The target is a thioesterase domain-containing protein from Burkholderiaceae: MAEFPVPSPFIEHLGIRFVRAEHGESELALELAPSHLNTWQVMHGGLTMTLLDVALSLAGRSASPEASGLVTVEMKTTFMQPGHGTVRAFGRVLHRSTTMVYCEGEVRDAEDRLVAKAMGTFKYLRRLAVGREIHRQPGQPSD

The starting binder is an antibody Fv: VH: QITLKESGPTLVKPTQTLTLTCTFSGFSLSTSGSEVSWIRQPPGKALEWLALIRFSDYTYNNPSLKSRLTVTKDTSKNQVVLTMTNMDPVDTATYYCARRGALGALAYWGQGTLVTVSS VL: DIQMTQSPSSLSTSVGDRVTITCRASQGIDYELAWYQQKPGKAPKLLIYEGTKLKSGVASRFSGSGSGTDFTFTISSLQPEDVATYFCQQVYKPPYTFGQGTKLEIK

Here is the predicted structure of the unmutated complex.
């Protein structure tokens, strides 16, 4: 069974399924439930952006096995067609340096129609405060 | 719409190298998530998955055929090429190329081309 | 490699009968299973994806069920045009192996 490389209760709660993330590319799947739809009964734009943020982030992470994580700096999403039923998101790395990675991705439905596209910039973290044991300890000096 | 078509020789002698071309339209192998597979089927027998190539140039060959397989692409020509070395009569089969769609499965297939290996 | 064991290898039944074909994976594949129909001289046609979901344009008498390792393909009422060979395929990880097929005939 394929599992997310880093656990995320929010993503698991949404029902987003991990398919793969390797070699600077990623794939996710989602079967839209009623709670995923907007008032027009199509895929909510916020969910579409969440799905793309995860896909692009996983693609970027898969390109640097030594990175402890990454954070989104910016992402632009263009919505082209309504999302229905089953959708998949695909992410890929366009370019990377030691500290930054630039990704693009798209969401397609079961008829391979293009629902949305995104481009995003992410920053690699050498030690991700949230993804590691970094918590403020009582009495620890601050900078 | 998405179409694929296999082309290449229909008769090959044992020990020769087979080269098959998959020409497709309606999608680009440079698009994120694009993936083309090669599959073969000996007459009256099961389908055997051979190899894939992705938009990222990632390839995976079926380990049962190890170094006999090479898959390359020419994105500008919308082509994927399968090369299979040291052909043997047991390799006689219909060869298909197929595209993995957003359904996660092979939703688009070429018509197939029969390759006969005999002396 | 993930082996796919499909049964039966052949089946002969009557028009209107319910047909059941099973497919078992040698390890868990979640819902990453597809079912194909292949008629003589033709390429396979995708019928069911993600184990249970009917591809658009496919007749509603076809269905799939199961997850993990055990999957079932069903034709609720066999029609003459359903005479074909049926294959399952795991699409979980390469090599994306097929079952050996089930040849379906009408007696």
């Amino acid at each position: 069974m394929a599992e997310f490389p880093v656990p995320s209760p929010f993503i698991e709660h949404l029902g987003i399924r991990f398919v793969r993330a390797e070699h600077g590319e990623s794939e996710l799947a989602l079967e839209l439930a009623p709670s995923h739809l907007n008032t027009w009964q199509v895929m909510h734009g916020g969910l579409t952006m969440t799905l793309l943020d995860v896909a692009l982030s996983l693609a970027g992470r898969s390109a640097s096995p030594e990175a402890s994580g990454l954070v989104t700096v910016e992402m632009k999403t263009t919505f082209m067609q309504p999302g229905h039923g089953t959708v998949r998101a695909f992410g890929r790395v366009l370019h990377r340096s030691t500290t930054m990675v630039y990704c693009e991705g798209e969401v397609r439905d079961a008829e391979d129609r293009l629902v949305a596209k995104a481009m995003g910039t992410f920053k690699y973290l050498r030690r991700l405060a949230v993804g590691r044991e970094i918590h403020r300890q009582p009495g620890q000096p601050s900078d | 719409q998405i179409t694929l078509k296999e082309s290449g020789p229909t008769l090959v002698k044992p020990t020769q190298t087979l080269t098959l071309t998959c020409t497709f339209s309606g999608f680009s192998l440079s698009t994120s998530g694009s993936e083309v597979s090669w599959i073969r089927q000996p007459p009256g027998k099961a389908l055997e998955w051979l190899a894939l190539i992705r938009f990222s140039d990632y390839t995976y060959n079926n380990p049962s055929l190890k170094s006999r397989l090479t898959v390359t692409k020419d994105t500008s020509k919308n082509q994927v090429v399968l090369t299979m070395t040291n052909m043997d009569p047991v390799d006689t089969a219909t060869y298909y190329c197929a595209r993995r769609g957003a359904l996660g499965a092979l939703a688009y297939w070429g018509q197939g081309t029969l390759v006969t290996v005999s002396s | 490699d993930i082996q796919m064991t499909q049964s039966p290898s052949s089946l002969s039944t009557s028009v209107g009968d319910r047909v059941t074909i099973t497919c078992r994976a040698s390890q868990g594949i979640d819902y990453e299973l597809a079912w194909y129909q292949q008629k003589p001289g033709k390429a396979p046609k995708l019928l069911i994806y993600e184990g249970t979901k009917l591809k658009s344009g496919v007749a509603s008498r076809f269905s799939g069920s199961g997850s993990g390792t055990d999957f079932t393909f069903t034709i609720s009422s066999l029609q003459p045009e359903d005479v074909a060979t049926y294959f399952c395929q795991q699409v979980y990880k390469p090599p994306y192996t097929f079952g050996q097929g089930t040849k379906l005939e009408i007696k």

The site is a stretch of target strands and loops rich in charge, with Arg17, Arg20, Arg88, Arg92 and Arg108 set among Glu22, Glu25, Glu27, Glu31 and Asp112. Numbering runs sequentially along each chain. Every structure and binding outcome here is computed, and none is measured.

We compare each design with the template, the best design so far, which changes only when a design beats it.

## Design 1: light-chain 92

What is the predicted binding outcome of arginine in place of light-chain Tyr92, in CDR-L3?

Result: No meaningful shift. Tyrosine rests against target Met1 and Ala2 and hydrogen-bonds to their backbone. Arginine keeps only a contact with Ala2, which suggests that those bonds contribute little.

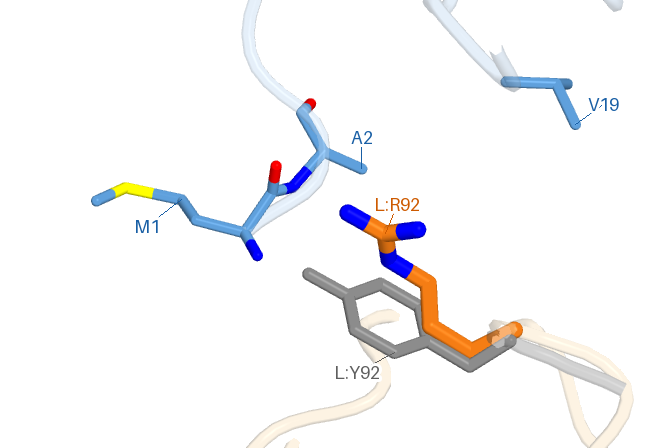
Arginine (orange) in place of light-chain Tyr92 (gray), with target Met1, Ala2 and Val19 (blue). These views use one predicted model apiece and draw its polar contacts as dashes; the discussion ignores those that don't recur across predictions.

## Design 2: heavy-chain 101

Which label do you expect for phenylalanine in place of heavy-chain Gly101, in CDR-H3: beneficial, detrimental or neutral?

Result: Strongly detrimental, by prediction. Glycine only grazes target Asp112. The mutant cannot be placed reliably on the target, so we have no contacts to explain the loss.

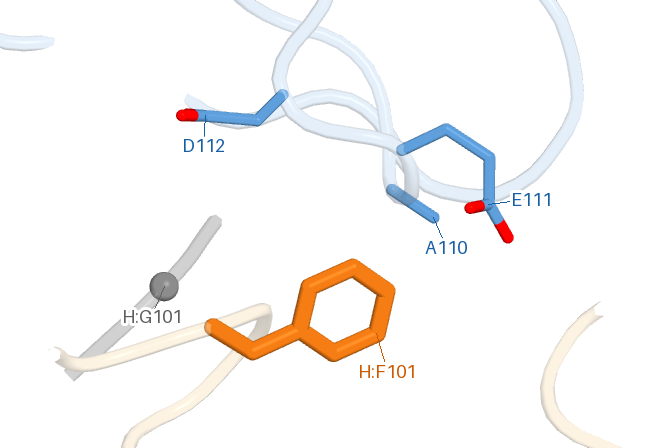
Phenylalanine in place of heavy-chain Gly101, with target Ala110, Glu111 and Asp112.

## Design 3: heavy-chain 30

Does threonine in place of heavy-chain Ser30, in CDR-H1, weaken or strengthen predicted binding?

Result: Neither; it is steady. Both residues make a backbone hydrogen bond with target Arg92, which an extra methyl group apparently leaves undisturbed.

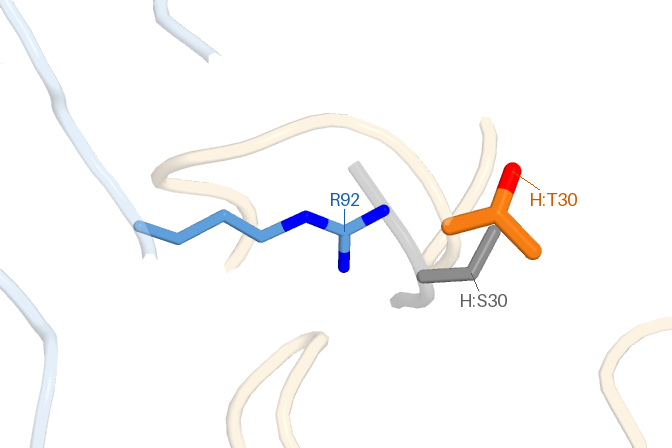
Threonine in place of heavy-chain Ser30, with target Arg92.

## Design 4: heavy-chain 33 and 102

With lysine in place of heavy-chain Gly33 (CDR-H1) and glutamine in place of heavy-chain Ala102 (CDR-H3), does the binder hold on any differently?

Result: Yes, its predicted hold is far weaker. In the template, Gly33 brushes target Phe90 and Arg108, while Ala102 nestles against target Arg108 and Asp112 and makes backbone hydrogen bonds with Arg88 and Asp112. Longer side chains may crowd this close approach, but the new arrangement is uncertain, and we cannot blame either mutation alone.

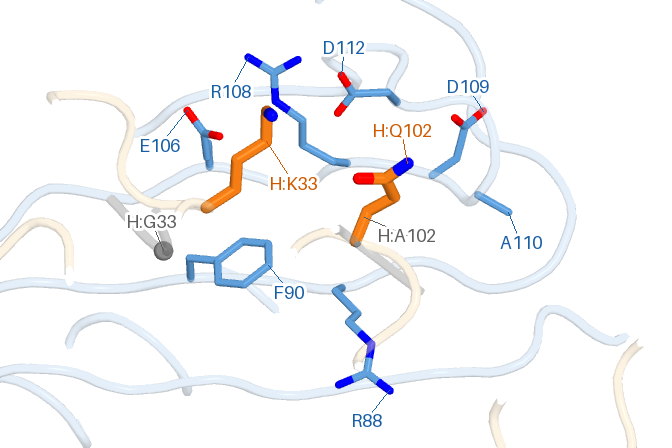
Lysine and glutamine in place of heavy-chain Gly33 and Ala102, with target Arg88, Phe90, Arg108 and Asp112.

## Design 5: heavy-chain 103, light-chain 49

Do phenylalanine in place of heavy-chain Leu103 (CDR-H3) and glutamine in place of light-chain Tyr49 (framework) leave binding intact?

Result: Yes, predicted binding is essentially untouched. Leucine touches target Ala110, and phenylalanine also reaches Thr86, Arg88 and Asp109. Glutamine hydrogen-bonds to the backbone of Ala110, a residue tyrosine only skims. However, heavy-chain Arg99 loses its salt bridge to target Asp112, so gains and losses may cancel.

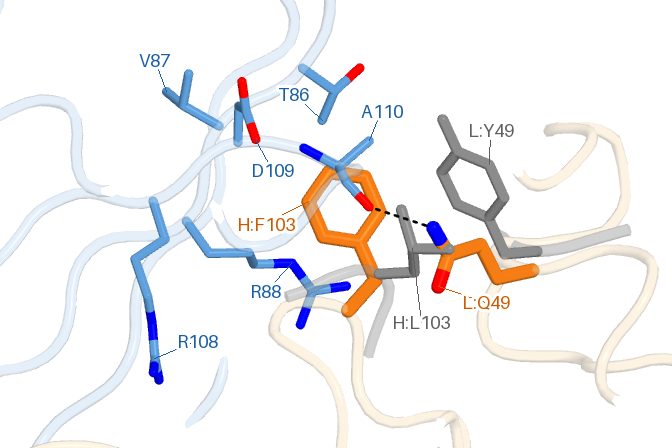
Phenylalanine in place of heavy-chain Leu103 and glutamine in place of light-chain Tyr49, with target Thr86, Arg88 and Ala110.

## Design 6: heavy-chain 55, light-chain 33

Assume tryptophan in place of heavy-chain Phe55 (CDR-H2) and phenylalanine in place of light-chain Leu33 (CDR-L1). Is binding predicted to drop?

Result: No, it is predicted to stay level. Phe55 lies against target Glu25 and Arg92. Tryptophan keeps the arginine contact, a pairing that generally suits aromatic rings. Light-chain 33 has no lasting target contact in either form.

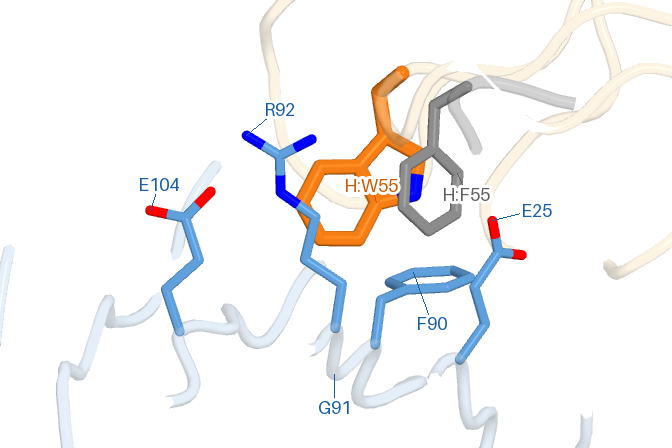
Tryptophan in place of heavy-chain Phe55, with target Glu25 and Arg92.

## Design 7: heavy-chain 55 and 102

What is the outcome of asparagine in place of heavy-chain Phe55, together with glutamine in place of heavy-chain Ala102?

Result: A reduction in predicted binding. Asparagine scarcely reaches target Glu25 and Arg92. Glutamine bonds to the backbone of target Ala110 but gives up alanine's backbone bonds with Arg88 and Asp112. Either loss could be responsible.

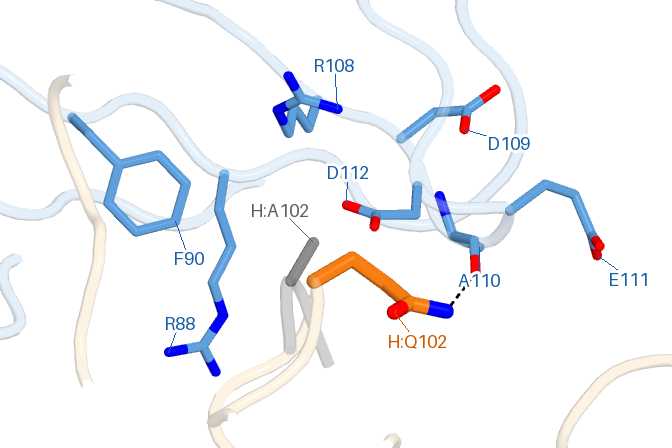
Glutamine in place of heavy-chain Ala102, with target Arg88, Ala110 and Asp112.

## Design 8: heavy-chain 32

Is valine in place of heavy-chain Ser32, in CDR-H1, beneficial, detrimental or neutral?

Result: Beneficial, by prediction, and this becomes the template. Serine touches and hydrogen-bonds to target Arg92. Valine gives up that bond but settles across target Phe90, Gly91, Arg92 and Glu106. Its branched, nonpolar side chain probably covers this patch of strand better than a hydroxyl can.

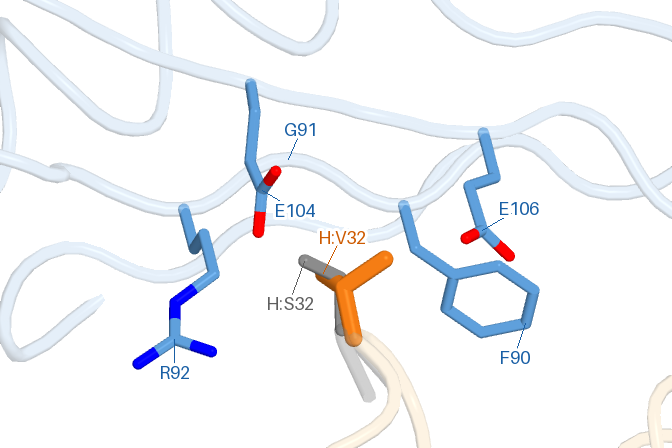
Valine in place of heavy-chain Ser32, with target Phe90, Gly91, Arg92 and Glu106.

## Design 9: heavy-chain 30 and 99

Do glutamine in place of heavy-chain Ser30 and serine in place of heavy-chain Arg99 (CDR-H3) weaken or strengthen binding?

Result: Neither; predicted binding is steady. Ser30's backbone bond with target Arg92 disappears, as does Arg99's salt bridge to target Asp112, and neither replacement engages the target consistently. Both contacts look dispensable here.

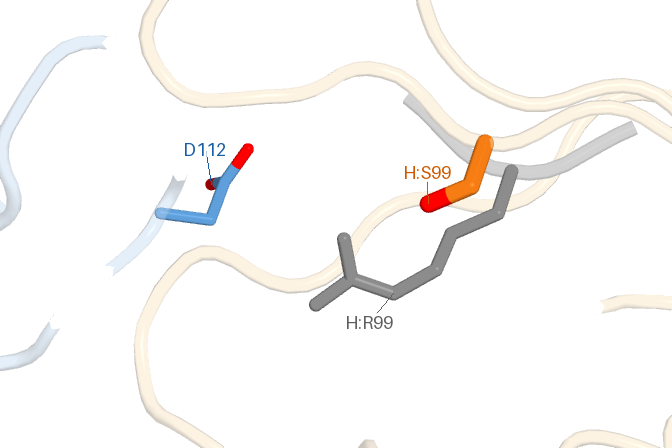
Serine in place of heavy-chain Arg99, with target Asp112.

## Design 10: light-chain 29 and 31

If we put valine in place of light-chain Ile29 and lysine in place of light-chain Tyr31, both in CDR-L1, does the hold change?

Result: Yes, the binder is predicted to hold on better, and both mutations join the template. Neither old residue makes stable target contact, nor does valine. Lysine just reaches target Arg17 and Glu31. Attraction to that glutamate may help, but such faint contacts do not settle the cause.

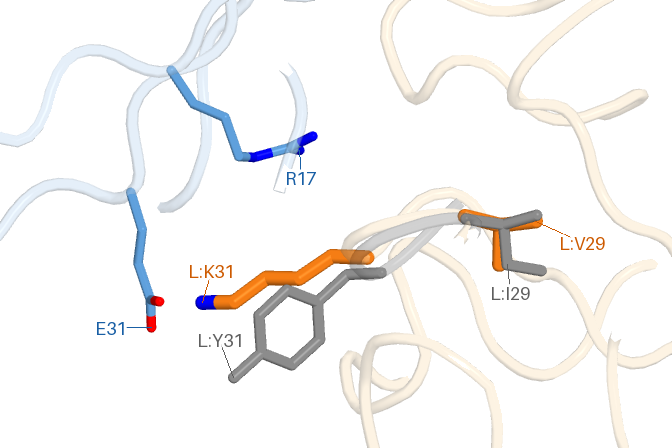
Valine and lysine in place of light-chain Ile29 and Tyr31, with target Arg17 and Glu31.

## Design 11: heavy-chain 103, light-chain 49

Do aspartate in place of heavy-chain Leu103 and lysine in place of light-chain Tyr49 leave binding intact?

Result: No, they severely impair predicted binding. Aspartate loses leucine's backbone bond with target Arg88 and most of its contact with Ala110. Lysine, like tyrosine, hardly meets the target. Poorly paired charges beside the nonpolar Ala110 may be costly, though we cannot separate the two mutations.

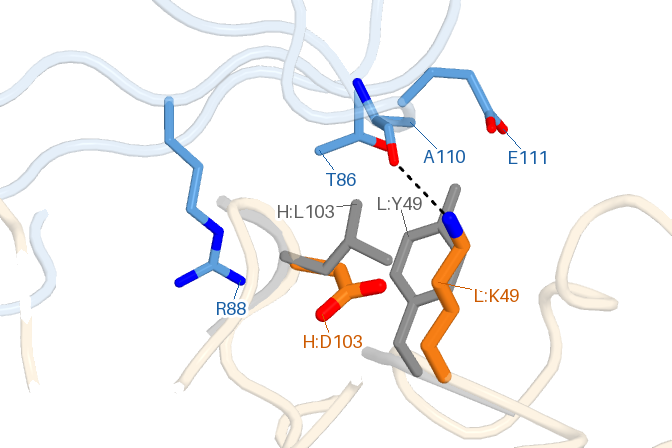
Aspartate in place of heavy-chain Leu103 and lysine in place of light-chain Tyr49, with target Arg88, Ala110 and Glu111.

## Design 12: heavy-chain 32

Assume aspartate in place of heavy-chain Val32. Is binding predicted to drop?

Result: Yes, it is predicted to drop. Aspartate gains a salt bridge to target Arg108, but loses valine's packing around target Phe90 and brings a negative charge near target Glu106. The bridge apparently cannot repay those costs.

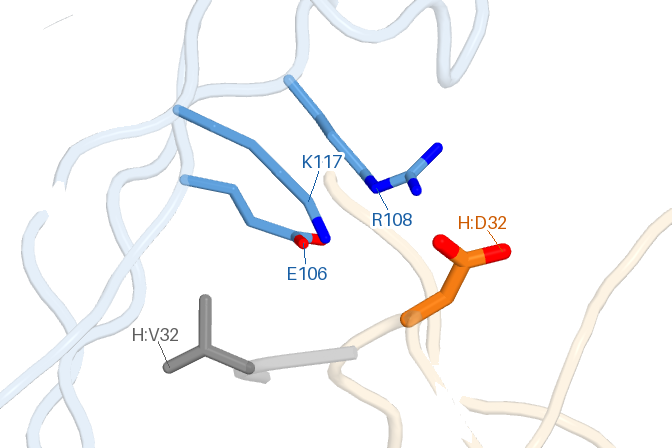
Aspartate in place of heavy-chain Val32, with the old binder overlaid on the new pose, beside target Glu106, Arg108 and Lys117.

## Design 13: heavy-chain 101

What is the predicted outcome of arginine in place of heavy-chain Gly101?

Result: No meaningful shift. Where glycine makes almost no contact, arginine forms salt bridges to target Glu106 and Asp112. It also approaches the like-charged target Arg108, and heavy-chain Ala102 and Tyr108 lose their hydrogen bonds to Asp112, so the effects may balance. Since arginine fits, size alone is unlikely to explain phenylalanine's result.

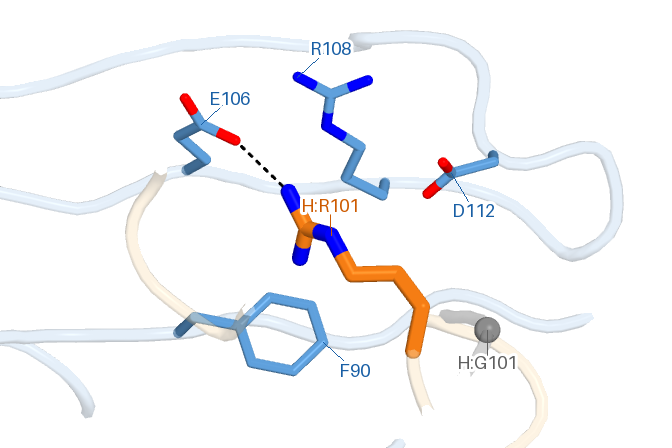
Arginine in place of heavy-chain Gly101, with target Glu106, Arg108 and Asp112.

## Design 14: heavy-chain 102, light-chain 31

How would you label glutamate in place of heavy-chain Ala102 with asparagine in place of light-chain Lys31: beneficial, detrimental or neutral?

Result: Highly detrimental to predicted binding. Glutamate loses alanine's backbone bonds and packing and merely grazes target Ala110, perhaps repelled by target Asp112. Asparagine loses lysine's faint contact with target Glu31, and may share the blame.

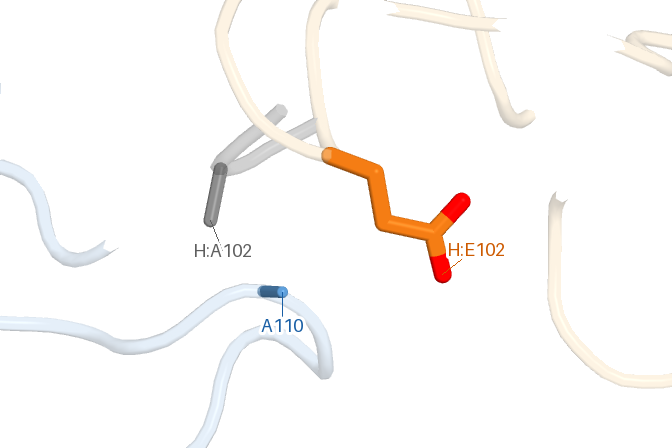
Glutamate in place of heavy-chain Ala102, with the old binder overlaid on the new pose, beside target Ala110.

## Design 15: heavy-chain 103 and 108

Do threonine in place of heavy-chain Leu103 and asparagine in place of heavy-chain Tyr108, both in CDR-H3, weaken or strengthen binding?

Result: They strengthen predicted binding, and both enter the template. Threonine keeps leucine's contacts with target Arg88 and Ala110, while asparagine drops tyrosine's hydrogen bond to target Asp112. Elsewhere, heavy-chain Ala102 meets target Phe90, light-chain Tyr49 settles on target Ala110, and light-chain Lys31 forms a salt bridge to target Glu31. The interface may seat better overall, through either mutation or both.

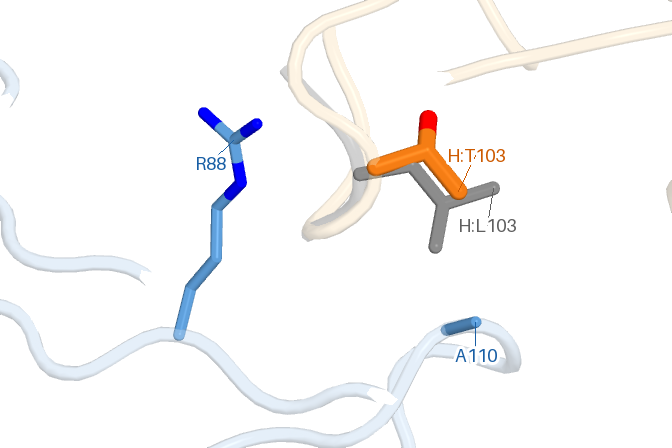
Threonine in place of heavy-chain Leu103, with target Arg88 and Ala110.

## Design 16: light-chain 56

With arginine in place of light-chain Ser56, in CDR-L2, does the binder hold on any differently?

Result: Not really; the predicted hold is much as before. Both residues lean on target Glu111. Arginine forms no salt bridge there, and neighbouring light-chain Lys55 loses its own.

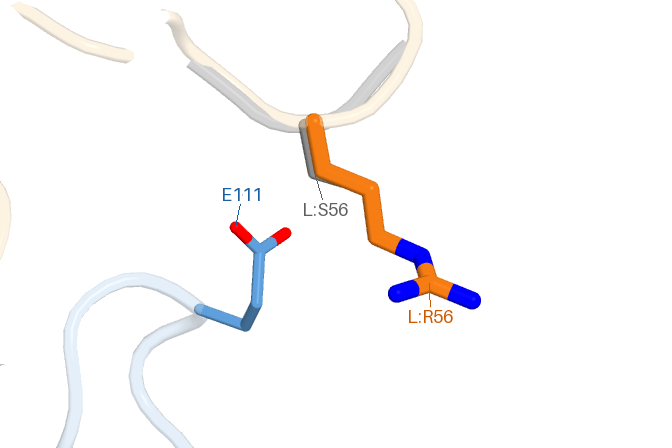
Arginine in place of light-chain Ser56, with target Glu111.

## What the target asks for

The best overall is design 15, predicted to bind far better than the start: VH: QITLKESGPTLVKPTQTLTLTCTFSGFSLSTVGSEVSWIRQPPGKALEWLALIRFSDYTYNNPSLKSRLTVTKDTSKNQVVLTMTNMDPVDTATYYCARRGATGALANWGQGTLVTVSS VL: DIQMTQSPSSLSTSVGDRVTITCRASQGVDKELAWYQQKPGKAPKLLIYEGTKLKSGVASRFSGSGSGTDFTFTISSLQPEDVATYFCQQVYKPPYTFGQGTKLEIK

It carries forward heavy-chain Val32, Thr103 and Asn108, and light-chain Val29 and Lys31.

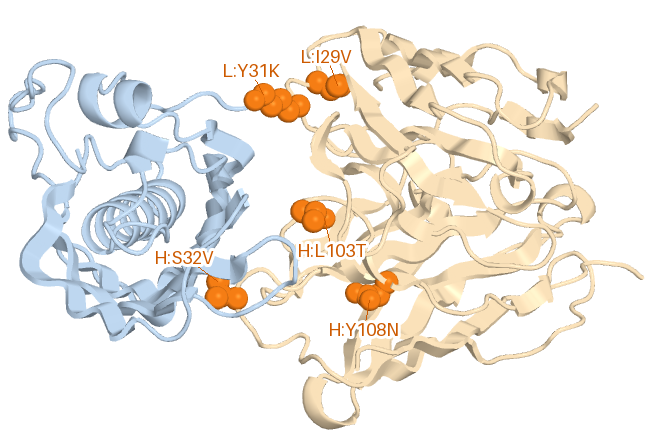
The final complex, with the target pale blue, the binder pale orange and side chains that differ from the start as orange spheres.

On the heavy chain, the predictions favor a compact nonpolar side chain at 32, over the target patch around Phe90. This is the only gain traced to a single mutation. Paired mutations suggest keeping an aromatic ring at 55 against target Arg92, a small residue at 102 and an uncharged one at 103, the last two making backbone bonds with target Arg88.

Around this core, the modelled interface pairs opposite charges. Heavy-chain Arg54 and Arg100 meet target Glu22, Glu25 and Glu27. Light-chain Glu32 and Glu50 meet target Arg17 and Arg88, and light-chain Lys31 and Lys53 meet target Glu31.

The predictions disfavor phenylalanine at heavy-chain 101 and aspartate at heavy-chain 32. With less certainty about the individual cause, they also disfavor long side chains at heavy-chain 33 and 102, and aspartate at heavy-chain 103 with lysine at light-chain 49. Above all, they favor preserving close packing and the CDR-H3 backbone bonds with target Arg88 over adding another salt bridge.